A binder for this site on the C1q domain-containing protein from Bacillaceae has to satisfy mixed chemistry: lysines and arginines, many on loops, lie among polar amides, acidic groups and nonpolar surface. Covering such a site displaces water, and the new contacts must repay that cost. None of these binders was made or assayed; all structures and effects on binding are predictions.

Target sequence: MRTKNVKPYTYGSLYKQDHPDDGILPIIAGNLVNFNIAGPYQNTRPNVATNRITVFKSGVYHITANVSVILEEEQFAEFTINLSSNKSEPHPLVGSIFDVNGISIITGTTVQSFLNAGDEVGIYIAKAFAPGDKPLKYNRAALTLFLLDEFLKN

Starting minibinder, 93 residues: SEEDQRIAEAQADKLIDAFFNVKLPYRKVDKASKGKKPTAAQRAEFKKARAQFKEVRKRLEQVMEKYNYASDEADTVLEEISEILADIDAALA

Here is the predicted structure of the unmutated complex.
Amino acid sequence: MRTKNVKPYTYGSLYKQDHPDDGILPIIAGNLVNFNIAGPYQNTRPNVATNRITVFKSGVYHITANVSVILEEEQFAEFTINLSSNKSEPHPLVGSIFDVNGISIITGTTVQSFLNAGDEVGIYIAKAFAPGDKPLKYNRAALTLFLLDEFLKN
Amino acid sequence: SEEDQRIAEAQADKLIDAFFNVKLPYRKVDKASKGKKPTAAQRAEFKKARAQFKEVRKRLEQVMEKYNYASDEADTVLEEISEILADIDAALA
Repeated sequence: MRTKNVKPYTYGSLYKQDHPDDGILPIIAGNLVNFNIAGPYQNTRPNVATNRITVFKSGVYHITANVSVILEEEQFAEFTINLSSNKSEPHPLVGSIFDVNGISIITGTTVQSFLNAGDEVGIYIAKAFAPGDKPLKYNRAALTLFLLDEFLKN
Repeated sequence: SEEDQRIAEAQADKLIDAFFNVKLPYRKVDKASKGKKPTAAQRAEFKKARAQFKEVRKRLEQVMEKYNYASDEADTVLEEISEILADIDAALA
């Protein structure tokens, strides 16, 4: 029987920083926010190819998301922190809607949510409205989480 | 030993990365085929994914056995691989 290698802390992070090759991106409803840097992590798996962080312990997590948006006056964008798993459609975490109207700003939110081992979280672009064909844009983003309280089954 | 656990962790991390790299294209094909008979191209993708998941599982189990290593990450990945392999076998049946 194998001895588990137990680490005391559980956390993970994904970032998008400005980069000459992948700087400013369009905000497209239906897509996830794109990340290009896996930050510090333990007992989680941030993945830049999927734009999600996977957790491996069940429990209540502290989860923070933000996006630096570049909007023109009449533009509107709405984001959520979405939970996904292998067997269900992605859906927003409770309280995770954050939006911005007509200004260039950093918008974001923090939630606490129960996650099961194997769950994934990402920043979802729920709405993007622009009169005409002017693209909505973002340049920076962050998604971070850490475990507050582990759920242990009897 | 502590050194063995660090070696095992590094090797397991690479295999867990490999798992997610195989999982991404598999999930796309699985979603596209949901509720339908898979096309010939989709069946080929399922067979490719099946072989890749089996190899990741084999190598991850070998690392865990060789170094007497375990983690919640590795356990979760092995469980998920087993579920995925059962789903692929059902889709190909």

The first design changed Glu80 to Leu in binder helix 3, where the glutamate lay against target Asn86 and hydrogen-bonded to it. The modelled interface improved greatly, and the change was kept. Leucine only grazed target Asn86 and Gly118, so the gain may have come from sparing a charged group partial burial.

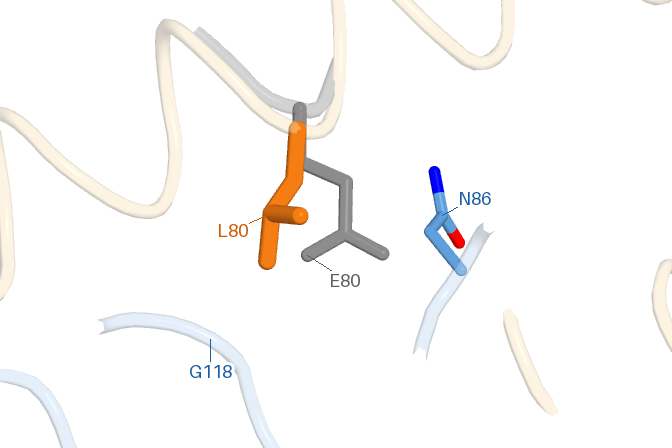
Glu80 to Leu near target Asn86 and Gly118, with the old side chain gray, the new one orange and target residues blue. Only one of the repeated predictions is pictured each time, with dashes for its possible hydrogen bonds; a bond that most other predictions lack is treated as absent in the text.

In helix 1, Asp13 to Ser replaced a salt-bridge partner of target Arg45. Predicted affinity hardly moved, and Asp13 stayed. Serine made scant contact with the arginine; binder Asp17, which also paired with it, perhaps sufficed.

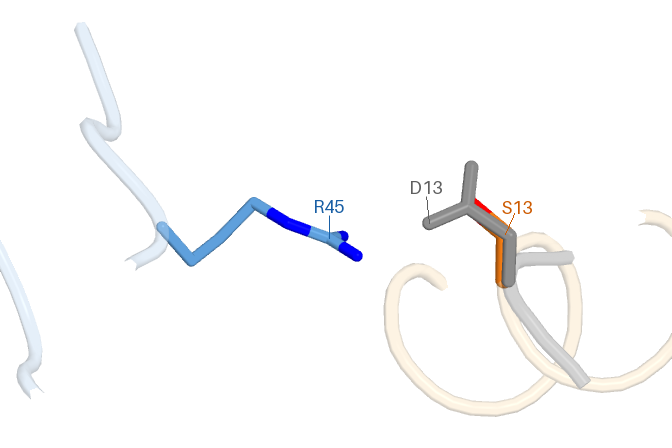
Asp13 to Ser beside target Arg45.

Asp72 to Glu lengthened a helix 3 side chain that formed salt bridges with target Lys4 and Lys57, close to the like charge of target Glu150. The modelled interface deteriorated, and the change was dropped. Glutamate still touched Lys57 and remained near Glu150, but the bridges were gone, as was one between binder Glu65 and target Arg2. The extra methylene probably put the charge out of position.

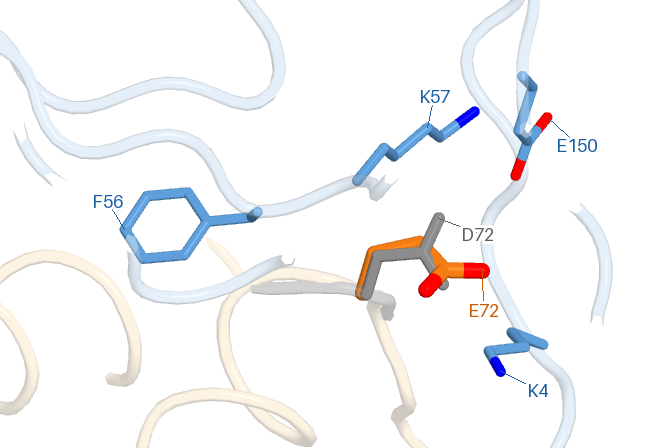
Asp72 to Glu among target Lys4, Phe56, Lys57 and Glu150.

Glu79 to Met altered a helix 3 residue with no lasting target contact. Predicted affinity was higher, and Met79 joined Leu80 in the best design so far. Methionine just brushed target Ala117, too little to explain much, though an uncharged side chain may suit that nonpolar neighbor better.

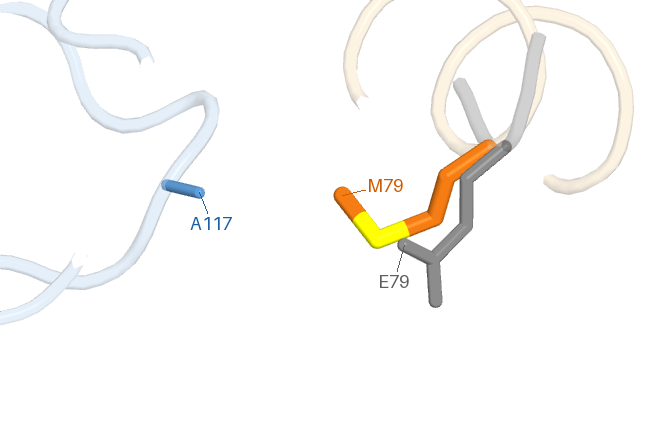
Glu79 to Met near target Ala117.

Lys23 to Arg exchanged the helix 1 cation paired with target Glu120. The modelled interface was about as good as before, so lysine remained. Arginine formed the same salt bridge, apparently adding nothing.

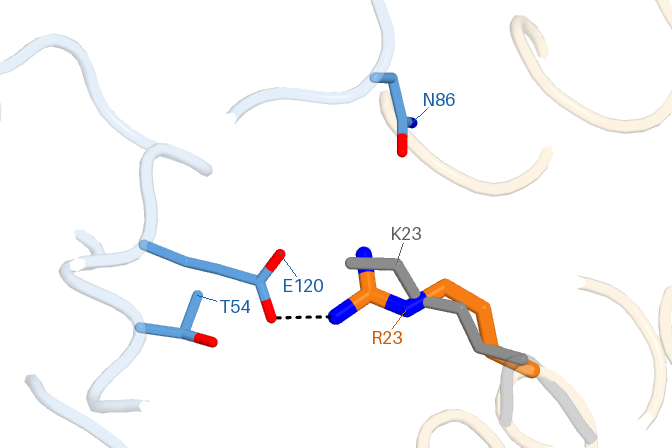
Lys23 to Arg with target Thr54, Asn86 and Glu120.

In the binder loop preceding helix 3, Ser71 to Asp put a charge on a residue in faint contact with target Lys4 and Asn5. This design had lower predicted affinity and was set aside. Aspartate touched them just as lightly and formed no salt bridge, so it may have paid a desolvation cost without return.

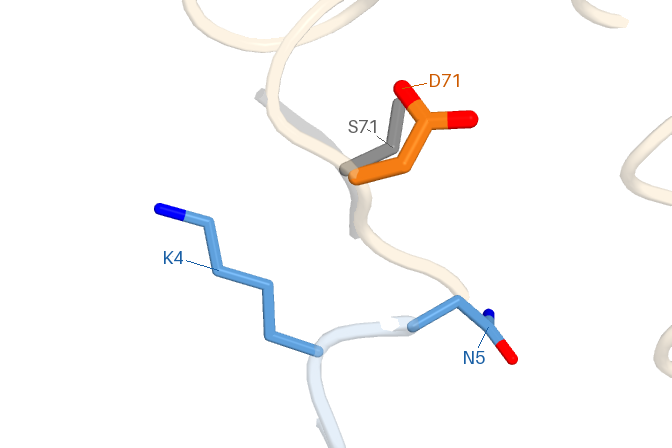
Ser71 to Asp beside target Lys4 and Asn5.

Ala70 to Glu changed the adjacent loop residue, which rested against target Arg2 and Lys4 and shared backbone hydrogen bonding with target Asn5. Predicted affinity was similar, and alanine was retained. Glutamate preserved those contacts and added a backbone bond to target Thr3, while the backbone of binder Met64 lost its bond to Arg2. Gain and loss possibly cancelled.

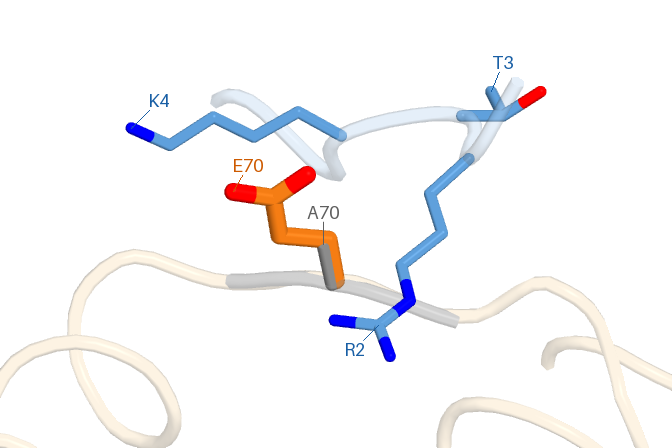
Ala70 to Glu along target Arg2, Thr3 and Lys4.

Asn68 to Asp, in the same loop, made an acid of an amide lying against target Arg2. The modelled interface held level, and the change was not adopted. A salt bridge to Arg2 appeared, but binder Met64 no longer nestled against that arginine, which may have offset it.

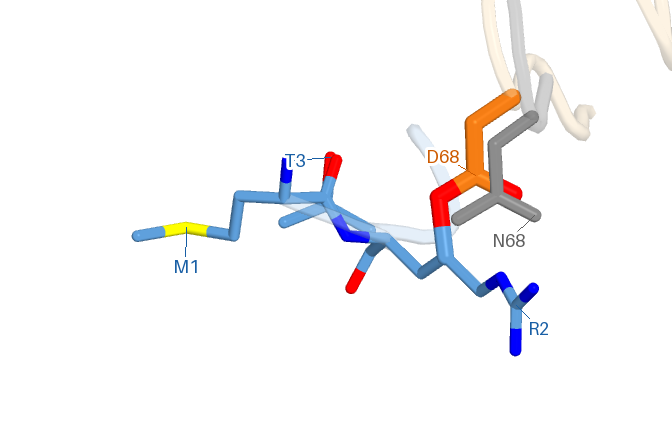
Asn68 to Asp near target Met1, Arg2 and Thr3.

The next design changed Thr76 to Asn in helix 3. Threonine hydrogen-bonded to the backbone of target Phe56 and fitted against that residue and target Ala117. Predicted affinity was far lower, so Thr76 stayed. Asparagine kept only the packing with Phe56. Elsewhere, binder Met64, Ala70 and Glu83 lost hydrogen bonds, although binder Glu73 gained one to target Asn43 and binder Asp87 paired with target Lys87. The amide probably could not reproduce threonine's compact combination of hydroxyl and methyl.

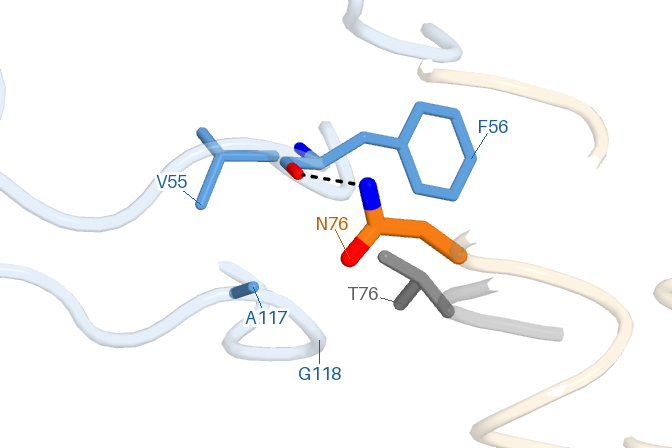
Thr76 to Asn with target Val55, Phe56, Ala117 and Gly118.

Tyr69 to Asp removed a ring in the binder loop that leaned on target Asn5. The modelled interface deteriorated, and tyrosine was retained. Aspartate merely skimmed target Arg2, Thr3 and Asn5, binder Ala70 lost a backbone bond to Asn5, and binder Asp72 sat near the like-charged target Glu150. The ring likely helped seat the loop.

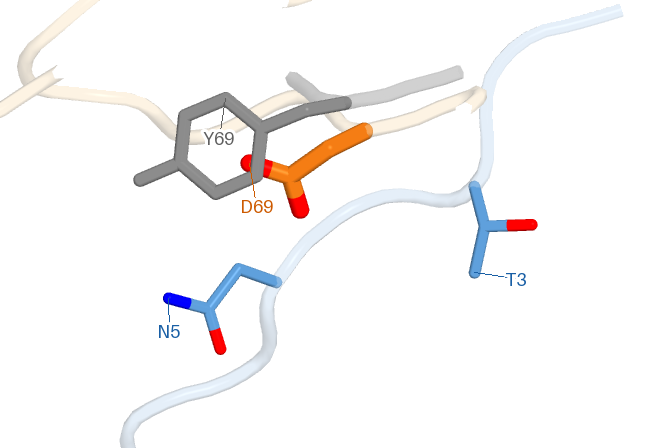
Tyr69 to Asp beside target Thr3 and Asn5.

Farther along helix 3, Glu83 to Trp replaced a residue that hydrogen-bonded to target Asn86 and formed a salt bridge with target Lys87. Little happened to predicted affinity, and Glu83 remained. Tryptophan lay against both residues, apparently trading polar bonds for packing of similar worth.

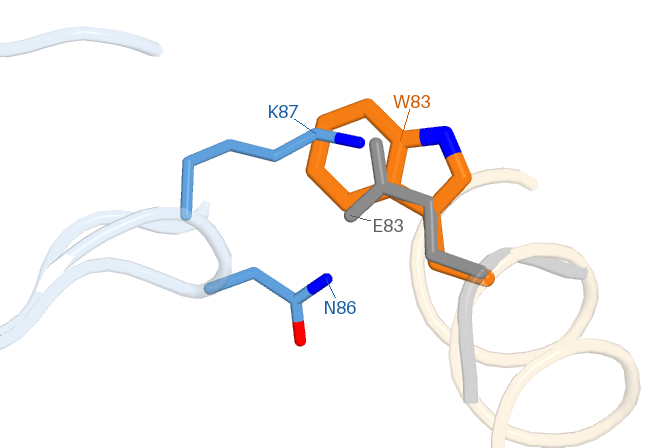
Glu83 to Trp with target Asn86 and Lys87.

Glu65 to Gln neutralized a helix 2 residue paired with target Arg2. The modelled interface was essentially unchanged, and the glutamate stayed. Glutamine scarcely reached the arginine, suggesting that this salt bridge contributed little.

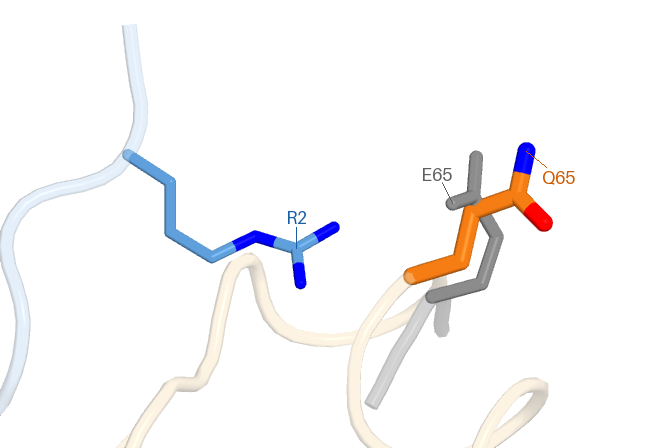
Glu65 to Gln near target Arg2.

Leu80 to Ala shortened the helix 3 side chain that, in the best design so far, sat against target Gly118. Much lower predicted affinity followed, and leucine was kept. Alanine made only glancing contact with target Asn86, and binder Thr76 lost its bond to the backbone of target Phe56. Since leucine outdid both glutamate and alanine, this position seemed to need nonpolar bulk, beyond simply losing a charge.

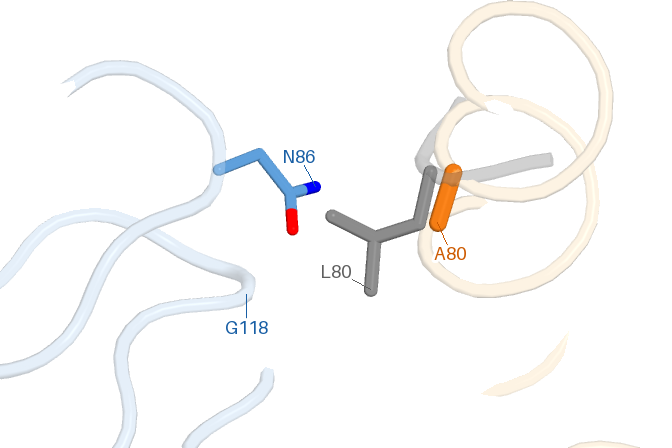
Leu80 to Ala near target Asn86 and Gly118.

Lys23 to His placed a shorter, largely neutral side chain where helix 1 formed a salt bridge with target Glu120. Predicted affinity stayed about the same, and the change was not carried forward. Histidine lost the bridge and lightly touched target Asn86. With lysine, arginine and histidine faring alike, the ion pair looked dispensable.

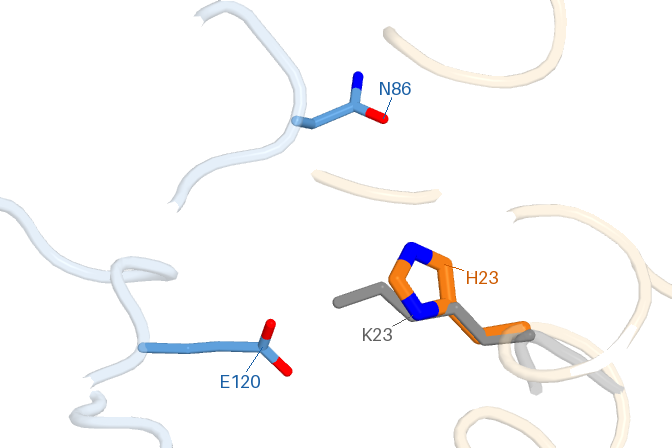
Lys23 to His with target Asn86 and Glu120.

Thr76 to Ile kept the branched shape of the helix 3 residue adjoining target Phe56 and Ala117, while removing the hydroxyl bonded to the Phe56 backbone. The modelled interface deteriorated, leaving threonine in place. Isoleucine contacted both residues without the hydrogen bond, and packing was lost between binder Asp72 and target Lys57, and between binder Leu80 and target Gly118. Together with the asparagine result, this suggested that both the hydroxyl and a close fit mattered.

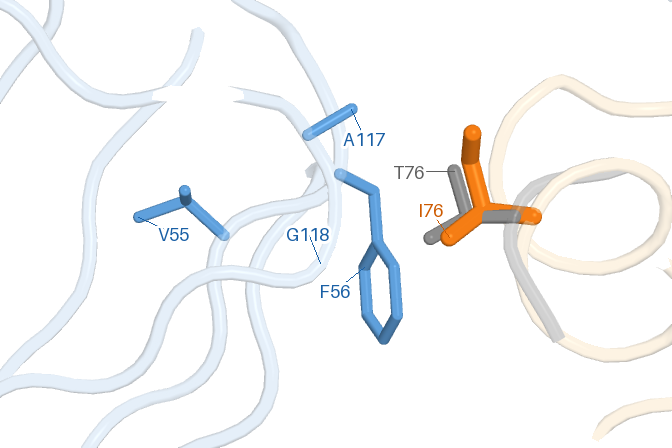
Thr76 to Ile with target Val55, Phe56, Ala117 and Gly118.

Phe20 to Tyr added a hydroxyl to the helix 1 ring tucked against target Arg45, Thr54 and Phe56. Predicted affinity was lower, and the change was discarded. Tyrosine retained only the Arg45 contact, binder Tyr69 came away from target Asn5, and binder Ala70 and Thr76 lost hydrogen bonds. The hydroxyl probably lacked room and shifted the binder.

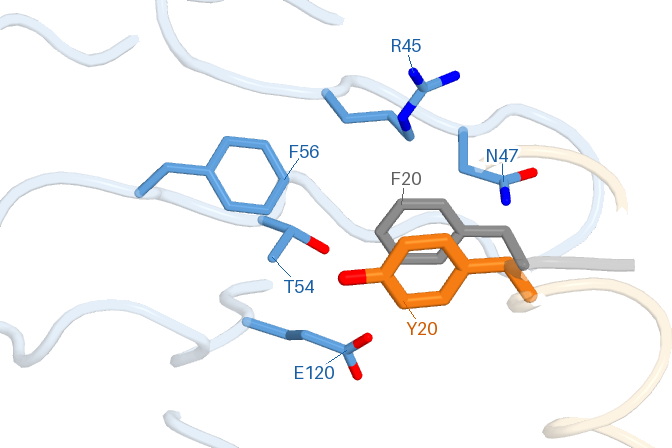
Phe20 to Tyr among target Arg45, Asn47, Thr54, Phe56 and Glu120.

Near the start of helix 3, Glu73 to Pro replaced an acid resting on target Phe56. The modelled interface improved, and the change was kept. Proline fitted against both Phe56 and target Asn43. Its nonpolar ring plausibly suited the aromatic neighbor better, and proline is usually well tolerated in a helix's first turn.

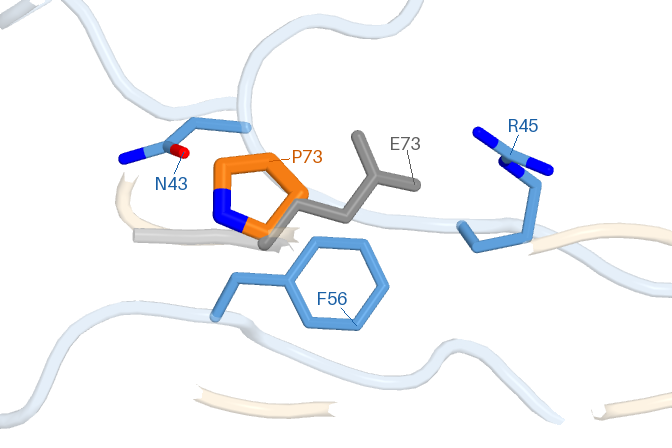
Glu73 to Pro beside target Asn43, Arg45 and Phe56.

The best design overall combined Glu73 to Pro, Glu79 to Met and Glu80 to Leu. Its predicted affinity was far higher than that of the start, and its interface was modelled with confidence.

Final sequence: SEEDQRIAEAQADKLIDAFFNVKLPYRKVDKASKGKKPTAAQRAEFKKARAQFKEVRKRLEQVMEKYNYASDPADTVLMLISEILADIDAALA

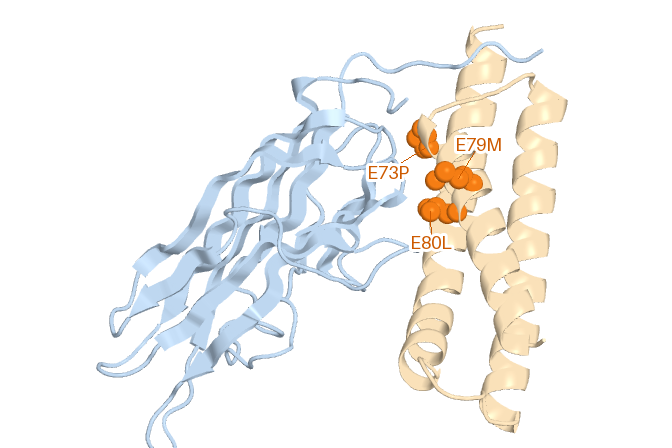
The whole final complex, with the target pale blue, the binder pale orange and side chains that differ from the start as orange spheres.

For this target, the predictions favor a close, largely nonpolar fit around its Phe56, Ala117 and Gly118. On the binder, that means phenylalanine at 20, proline at 73, methionine at 79 and a leucine-sized side chain at 80, with threonine at 76 to hydrogen-bond to the target backbone. They also favor the short acid of binder Asp72 between target Lys4 and Lys57, and a binder loop that holds Tyr69 and the backbone of residue 70 against target Asn5. Binder positions 13, 23, 65, 68, 70 and 83 tolerated the single changes tried, even when a salt bridge came or went. The predictions argue against acids at binder positions 69, 71, 73, 79 and 80, a longer acid at 72, a very small residue at 80, a ring hydroxyl at 20, and giving up the threonine at 76.